# Engineering a minibinder against pseudoazurin

An arginine projects from a helix of pseudoazurin, offering a binder both a charged tip to pair with and a long flank to lie against. Our target is this protein from Rhodospirillales, possibly a single domain of it, and our binder is a helical miniprotein of 84 residues.

Target sequence: MYNYTKLFTFLSLLILSKAGFAETIQIEFTEDDAYSIQVAHINAGDTIEWLPKNEGHNVEFFGGPDMSSMPPTSEMDEPHTVVFKASGIYLYGCTPHADMGMLGLVIVDNDFHNLNAIKKIQFSRVGRSVLQRLLKIAQTSLSLK

Starting binder sequence: MRNLVKLYAEVRREAKREGLSKEETKNLFVKRVVEAGVSEKLAEELYYVLQQGYSPGDIEGLVEALLDFLSEEEQEIVRKAFGD

In silico complex, binder last:
């Protein structure tokens, strides 16, 4: 009946051991064919977990700081988890909807060294417009607007 | 541009009220924008720009997104169709 005391002590030690470690951020597929966080600022070693709360979407990476070693494309409507180790800008989107503007950015360590490479990635007129907007948001000071 | 943003918001509310699918919602918006004198291609592009930029209570941000997207010629077409 009091096994909770031993479990609580063990859980407390696990929590303390993780206090200096990476965080996990959740991004949802929304009912508006979008990502719930379109620009995520994280630290190297942080995890993003995409949650398929609305059907018809996935996560495909179109660019990153190492174009030869990008995170994998998720299956449609599946949870997807990525640990981000390399600093820089990652551009992703929904495979069938990227040209309709379903895009997102992950900015690791506030590192913009690969900005020009990200800007060159080709999309439809709508996709290019959304990318430009997201890059503007990503580069704006963290002071609130 | 503000009237176009208001039209988009009205279409969203109607779609929710009537239980329209995502495709039906887009088609309703496109139909109304085309009826106002905008090409079907531009109306479809405007739907997606508005969808990806939509934030309730931030009409000015969405107006800015529209102005950044549209050429000057296209801005005149939209102003003629919707006013302000």
């Amino acid at each position: 009946m009091y096994n909770y005391t031993k479990l609580f002590t063990f859980l407390s030690l696990l929590i303390l051991s993780k206090a200096g470690f990476a965080e996990t951020i959740q991004i949802e597929f929304t009912e508006d064919d979008a990502y719930s966080i379109q620009v995520a600022h994280i630290n190297a070693g942080d995890t993003i977990e995409w949650l398929p709360k609305n059907e018809g979407h996935n996560v495909e990476f179109f660019g990153g700081p190492d174009m030869s070693s990008m995170p994998p494309t998720s299956e449609m409507d599946e949870p997807h988890t990525v640990v981000f180790k390399a600093s820089g800008i990652y551009l992703y989107g929904c495979t069938p909807h990227a040209d309709m503007g379903m895009l997102g950015l992950v900015i690791v360590d506030n590192d913009f060294h690969n900005l020009n490479a990200i800007k060159k990635i080709q999309f439809s007129r709508v996709g290019r417009s959304v990318l430009q907007r997201l890059l503007k948001i990503a580069q704006t000071s963290l002071s609130l607007k | 541009m503000r009237n176009l943003v208001k039209l988009y918001a009205e279409v969203r509310r109607e779609a929710k009220r009537e239980g329209l699918s995502k495709e039906e919602t887009k088609n309703l918006f496109v139909k109304r924008v085309v009826e106002a004198g905008v090409s079907e291609k531009l109306a479809e592009e405007l739907y997606y720009v508005l969808q990806q930029g939509y934030s309730p209570g931030d009409i000015e941000g969405l107006v800015e997104a529209l102005l950044d997207f549209l050429s000057e010629e296209e801005q005149e077409i939209v102003r003629k169709a919707f006013g302000d």

The arginine, target Arg125, pairs with binder Glu45 and Glu74, while binder Phe69 rests against it. Elsewhere in the site, an acidic target loop carrying Glu31, Asp32 and Asp33 meets binder Arg12 and Lys22.

All structures and binding outcomes here are computed, and none has been measured. Each mutant is built from, and compared with, the best design so far, called the reference. Mutations always refer to the binder.

## 1. Q51Y/D68Q/F69K/L70F

With Q51Y/D68Q/F69K/L70F, the binder is predicted to bind far less tightly. In the reference, Asp68 on binder helix 4 pairs with target Lys136, and its neighbor Phe69 covers target Arg125, Val126 and Ser129. Removing an acid and adding a lysine plausibly suits this basic surface poorly. However, the mutant has no reliable pose, and no single mutation can be blamed.

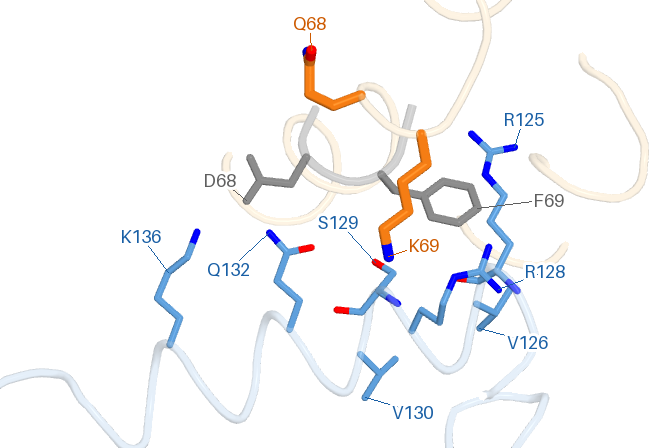
F69K and D68Q overlaid on the reference pose near target Arg125 and Lys136, with old side chains gray, new ones orange and target residues blue. Each close-up shows one of several predicted models, with close polar atoms joined by dashes; only those that persist from model to model count as bonds in the text.

## 2. Q52L/G53Y

There is reason to expect that Q52L/G53Y makes binding neither stronger nor weaker. On binder helix 3, leucine gives up the hydrogen bonds from Gln52 to target Asp33 and Gln38 but still touches target Val130. In the following binder loop, Tyr53 now lies against target Arg133. Gains may offset losses, and the reference stays.

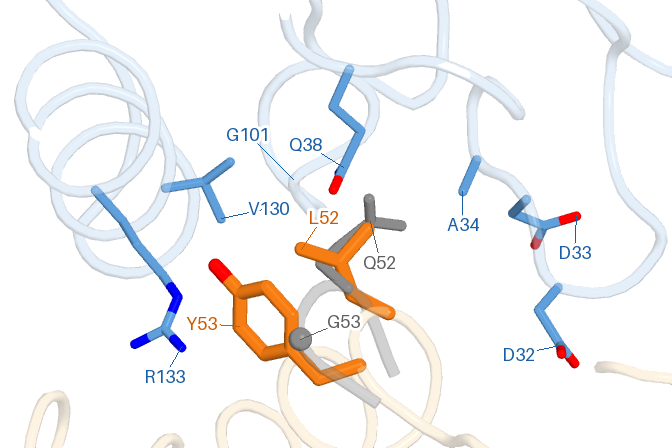
Q52L and G53Y beside target Asp33, Gln38, Val130 and Arg133.

## 3. E45V/L62V

Modeled here is E45V/L62V, which appears to impair binding severely. Glu45, on binder helix 3, normally forms a salt bridge with target Arg125 and touches target Val126, whereas binder Leu62 has no persistent contact. Valine cannot replace the charge, a likely cost, although no dependable pose emerges to show it.

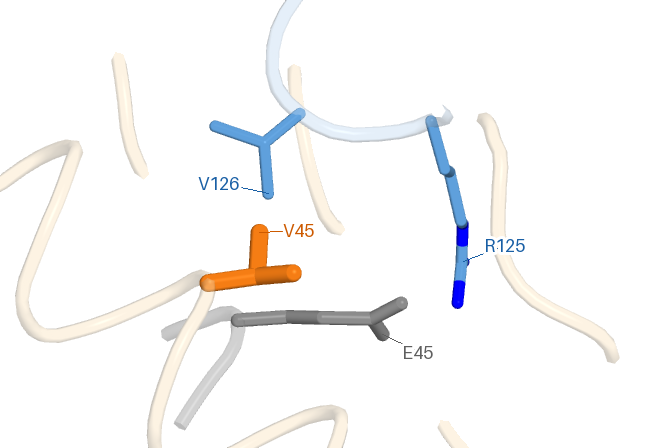
E45V overlaid on the reference pose beside target Arg125 and Val126.

## 4. F69K/E74L

Our model suggests that F69K/E74L greatly hinders recognition of the target. Both mutations remove partners of target Arg125: the ring of binder Phe69 and the carboxylate of Glu74 on binder helix 5. The mutant cannot be placed with confidence, but a lysine near this arginine might add repulsion to those losses.

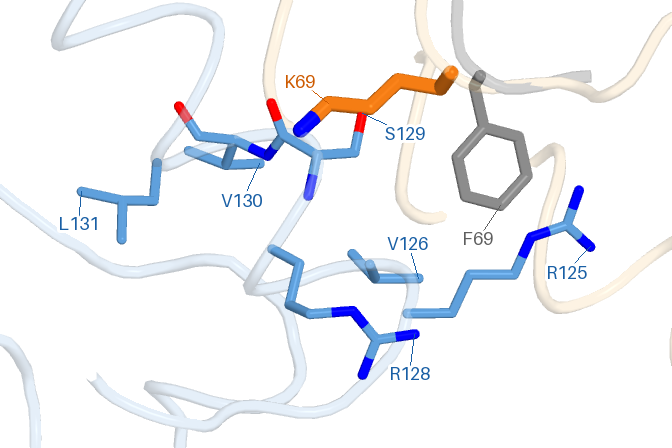
F69K overlaid on the reference pose near target Arg125, Val126 and Ser129.

## 5. Q51R/F69Y

With Q51R/F69Y, the modeled binder may well bind less avidly. On binder helix 3, Gln51 merely touches target Asp32; arginine adds a hydrogen bond to its backbone and a salt bridge to target Asp33. Binder Tyr69 keeps the phenylalanine's contacts. These local changes do not explain the decline, though elsewhere binder Val49 and Asp68 part from target Val126 and Lys136, respectively.

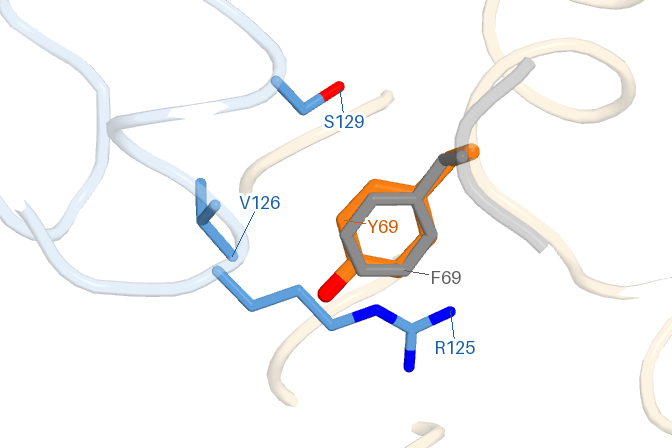
F69Y beside target Arg125, Val126 and Ser129.

## 6. K22S/L42Q

Applied to this binder, K22S/L42Q is predicted to be detrimental to binding. Lys22, on binder helix 2, lies along target Glu31 and Asp33 and pairs with the latter's charge. The short, neutral serine offers only a hydrogen bond to that aspartate. Since binder Leu42 hardly reaches the target, losing the lysine seems the likelier cause.

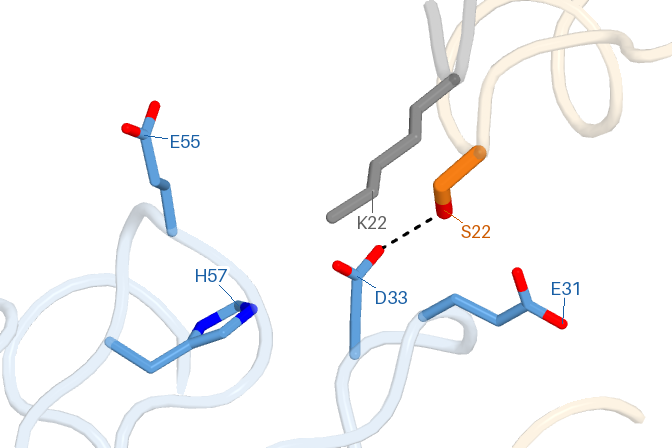
K22S beside target Glu31 and Asp33.

## 7. Q52A/Y54Q

With Q52A/Y54Q, the binder is predicted to bind more tightly. Binder Ala52 retains only a backbone hydrogen bond to target Gln38. In the adjoining binder loop, however, Tyr54 has no lasting contact, whereas Gln54 hydrogen-bonds to the backbone of target Tyr35 and rests on target Gln38. A flexible amide suits an exposed backbone and may account for the gain, although neither mutation is tested alone.

This mutant becomes the reference, and its pose is shifted. Binder Phe69 now lies against target Arg125, Arg128, Ser129 and Gln132, and binder Asp68 bonds to target Gln132 in place of Lys136.

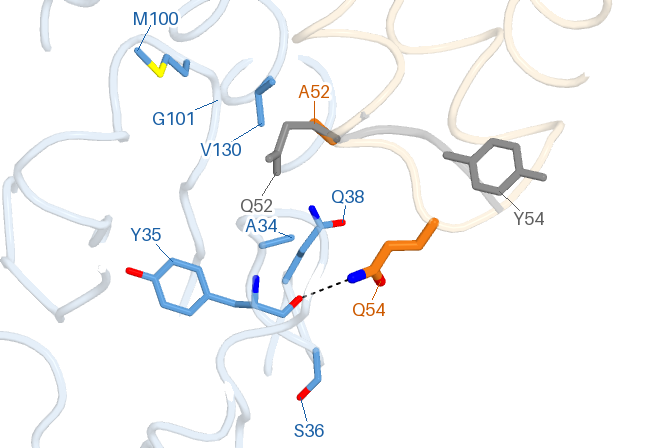
Q52A and Y54Q near target Tyr35, Ser36 and Gln38.

## 8. R12Y/F69L

There is reason to expect that R12Y/F69L makes binding weaker. Tyrosine abolishes the salt bridge from Arg12, on binder helix 1, to target Asp32. Binder Leu69 preserves much of the ring's packing but does not reach target Gln132, which also loses its bond to binder Asp68. Either mutation could be responsible.

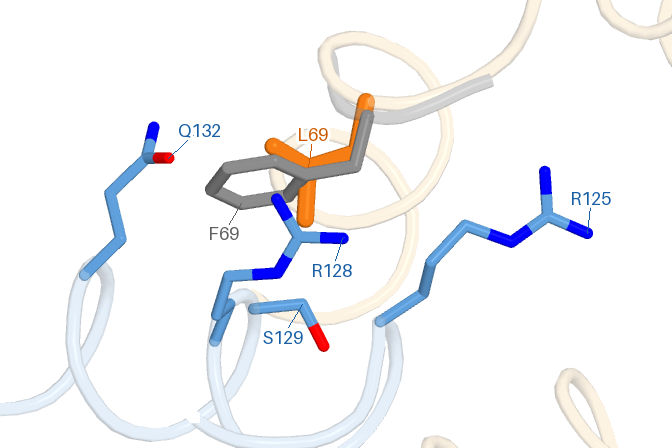
F69L beside target Arg125, Arg128, Ser129 and Gln132.

## 9. D58E/L70E

The change modeled in this case, D58E/L70E, appears to impair binding greatly. Asp58, on binder helix 4, pairs with target Arg133; the longer glutamate instead touches target Ile137. At binder loop position 70, glutamate trades packing against target Arg125 for a salt bridge, while binder Phe69 loses contact with target Ser129. The placement of an acid may therefore matter as much as its charge.

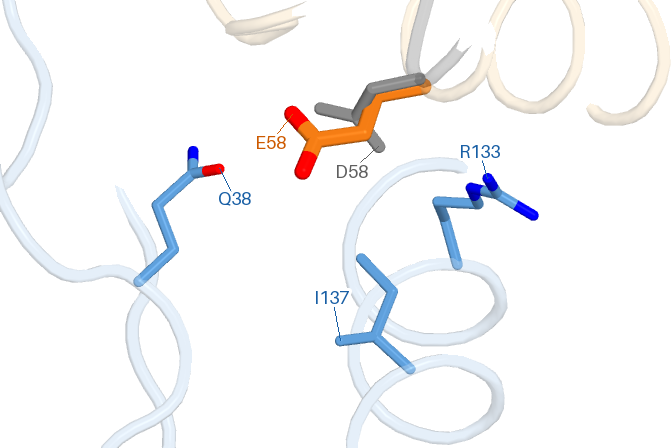
D58E near target Arg133 and Ile137.

## 10. R12K/G61R/L62Q/F69E

Our model suggests that R12K/G61R/L62Q/F69E hinders recognition. Binder Lys12 maintains the bridge to target Asp32, and binder Arg61 only grazes the target. Binder Gln62 adds hydrogen bonds to target Ser129 and Arg133, while binder Glu69 pairs with target Arg128 but no longer covers target Ser129 and Gln132. The new polar contacts may not repay the cost of shedding water and losing the ring.

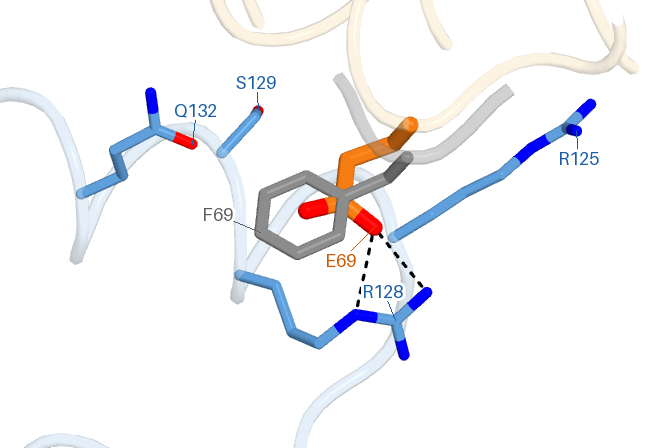
F69E beside target Arg125, Arg128, Ser129 and Gln132.

## 11. D68P/E74R

With D68P/E74R, the binder is expected to bind far less avidly. Reversing the charge at binder position 74 replaces a salt bridge to target Arg125 with a close approach of like charges. Binder Pro68 loses the hydrogen bond to target Gln132 and may also distort binder helix 4, since proline lacks a backbone amide hydrogen.

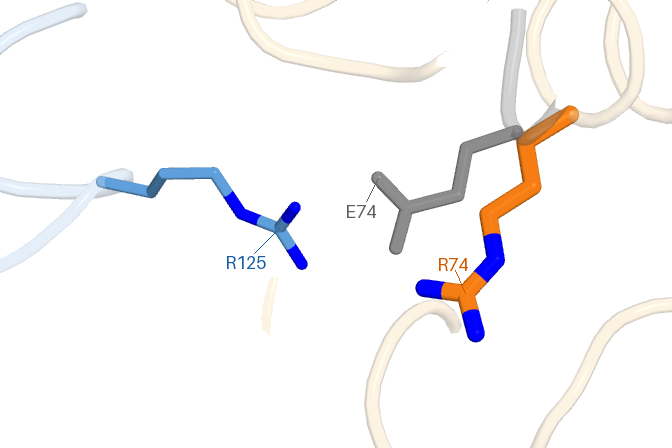
E74R beside target Arg125.

## 12. L42K/Q51E

Applied to the reference, L42K/Q51E is predicted to be highly detrimental to binding. Binder Leu42 sits at the edge of target Arg125, and binder Gln51 touches target Asp32. Each mutation would thus put a charge near one of the same sign. Repulsion is a reasonable inference, but there is no trustworthy pose to inspect.

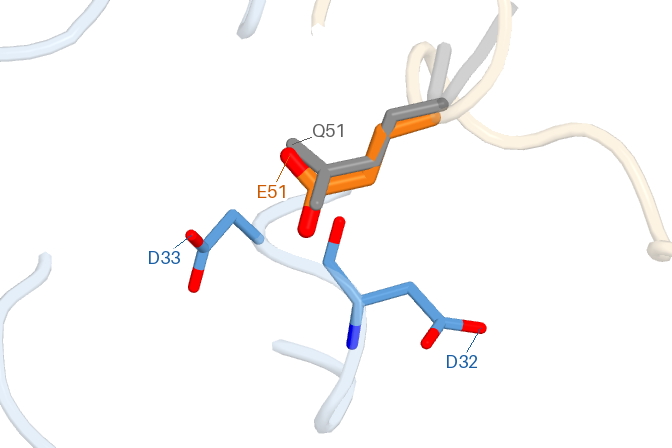
Q51E with target Asp32 and Asp33.

## 13. E45D/G57A/L66F/F69T

With E45D/G57A/L66F/F69T, the binder is computed to bind much less tightly. Binder Asp45 keeps the bridge to target Arg125, binder Ala57 makes no stable contact, and binder Phe66 extends its packing to target Ser129. The small binder Thr69, however, touches only target Arg125, and binder Tyr48 leaves target Val126. A ring added at binder position 66 apparently cannot make up for these losses.

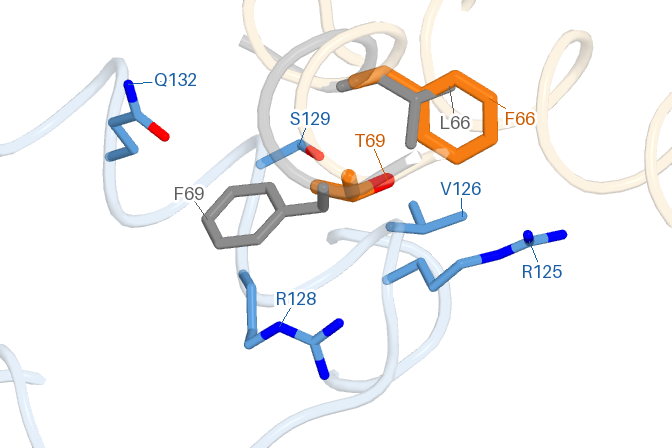
F69T and L66F near target Arg125, Ser129 and Gln132.

## 14. R12N/E45I/Y48W/A52N

There is reason to expect that R12N/E45I/Y48W/A52N makes binding much weaker. The binder loses the charges that pair with target Asp32 and Arg125. It also puts larger side chains at position 48, facing target Met100 and Val126, and at position 52, near target Gln38. Without a credible pose, lost attraction and possible crowding cannot be separated.

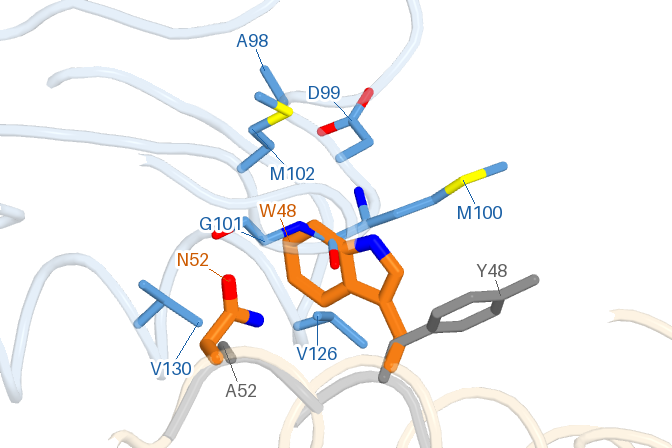
Y48W and A52N overlaid on the reference pose near target Met100, Gly101, Val126 and Val130.

## 15. F69T/E74Q

Modeled here is F69T/E74Q, which appears to impair binding sharply. Binder Thr69 again touches only target Arg125, leaving target Arg128, Ser129 and Gln132 without the ring. Binder Gln74 resembles glutamate in size but lacks its charge and loses contact with target Arg125. Both losses probably contribute.

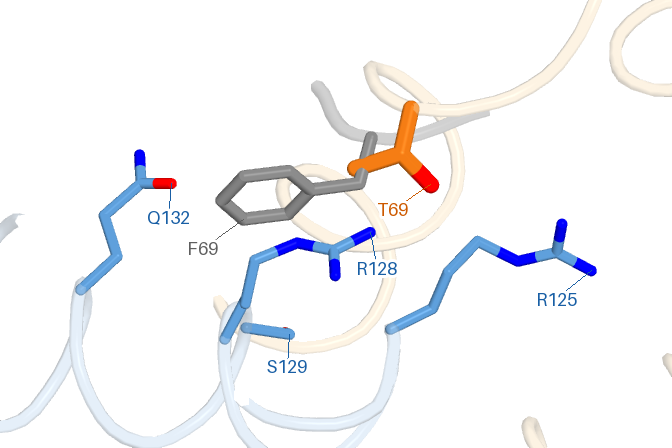
F69T beside target Arg125, Arg128, Ser129 and Gln132.

## 16. Q51R/A52Q/I59Q/I77A

Our model suggests that Q51R/A52Q/I59Q/I77A enhances recognition. Binder Arg51 adds a salt bridge to target Asp33. The restored binder Gln52 hydrogen-bonds to target Gln38 and the Asp33 backbone, and nestles against target Gly101 and Val130. Binder Gln54 also gains a bond to the backbone of target Ser36.

Binder positions 59 and 77 have no regular target contact before or after, so the richer polar network is the likelier explanation, though indirect effects remain possible. All four mutations pass into the new reference.

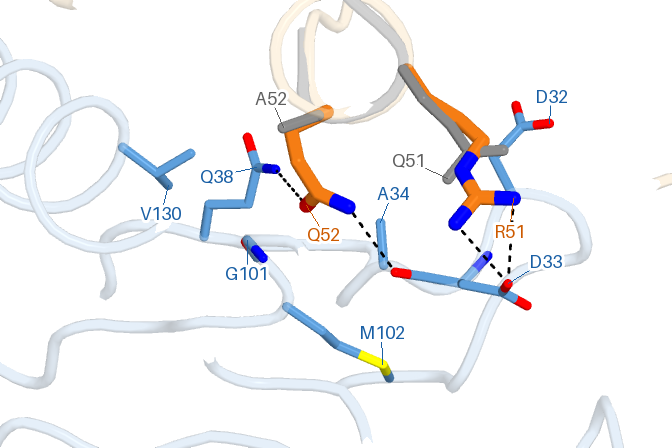
A52Q and Q51R near target Asp32, Asp33, Gln38, Gly101 and Val130.

## 17. R51A/L70A

With R51A/L70A, the modeled binder may well bind just as before. Binder Ala51 loses the bridge to target Asp33, while binder position 70 only brushes target Arg125 with either side chain. The bridge thus seems dispensable, a caution against crediting Arg51 for the previous gain. The reference is kept.

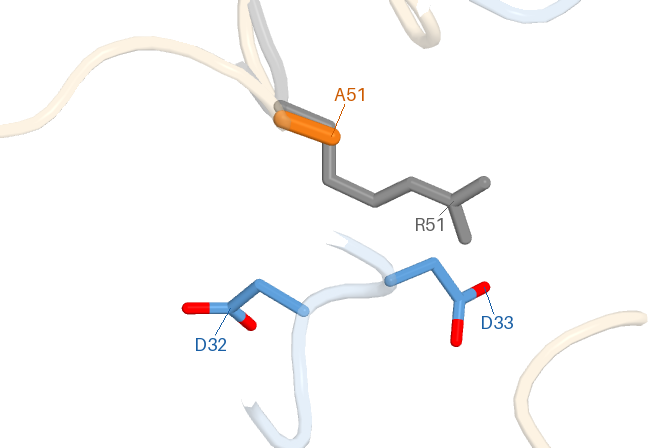
R51A beside target Asp32 and Asp33.

## The resulting design

The best design is mutant 16, which differs from the start by Q51R/Y54Q/I59Q/I77A. It is predicted to bind far better than the starting binder, with a confidently modeled interface.

Final binder sequence: MRNLVKLYAEVRREAKREGLSKEETKNLFVKRVVEAGVSEKLAEELYYVLRQGQSPGDQEGLVEALLDFLSEEEQEAVRKAFGD

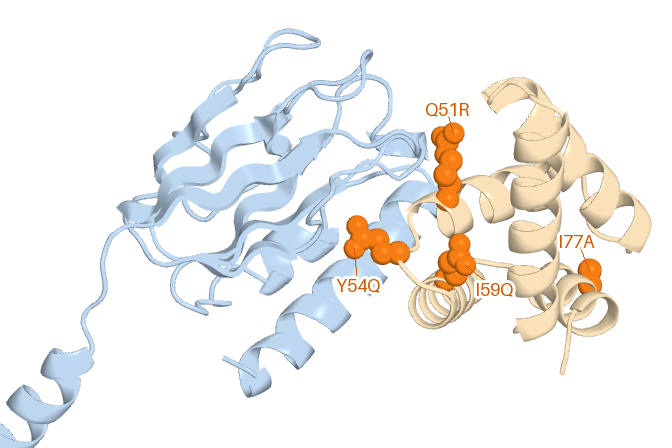
The whole final complex, with the target pale blue, the binder pale orange and side chains that differ from the start as orange spheres.

## What this target wants from a binder

Every mutant combines several mutations, so preferences at individual positions are inferences. Along the target's basic helix, the predictions favor well-placed acids around nonpolar packing. Binder Glu45 and Glu74 pair with target Arg125, and binder Asp58 with target Arg133. Binder Tyr48, Val49, Leu62, Leu66 and Phe69 supply the packing. Every mutant that replaces Phe69 fares worse, even with tyrosine.

At the target's acidic loop, the predictions favor positive side chains at binder positions 12 and 22, together with glutamines at binder positions 52 and 54 to engage the loop's backbone and target Gln38. Binder Gln54 is present in both improved designs, whereas position 52 also tolerates alanine or leucine in the combinations tried, and position 51 need not be charged.

The predictions argue against removing the acids around target Arg125, shrinking the ring at binder position 69, or introducing like charges beside target Arg125 or Asp32. They also give no reason to assume that an extra salt bridge will help, especially when it displaces existing packing.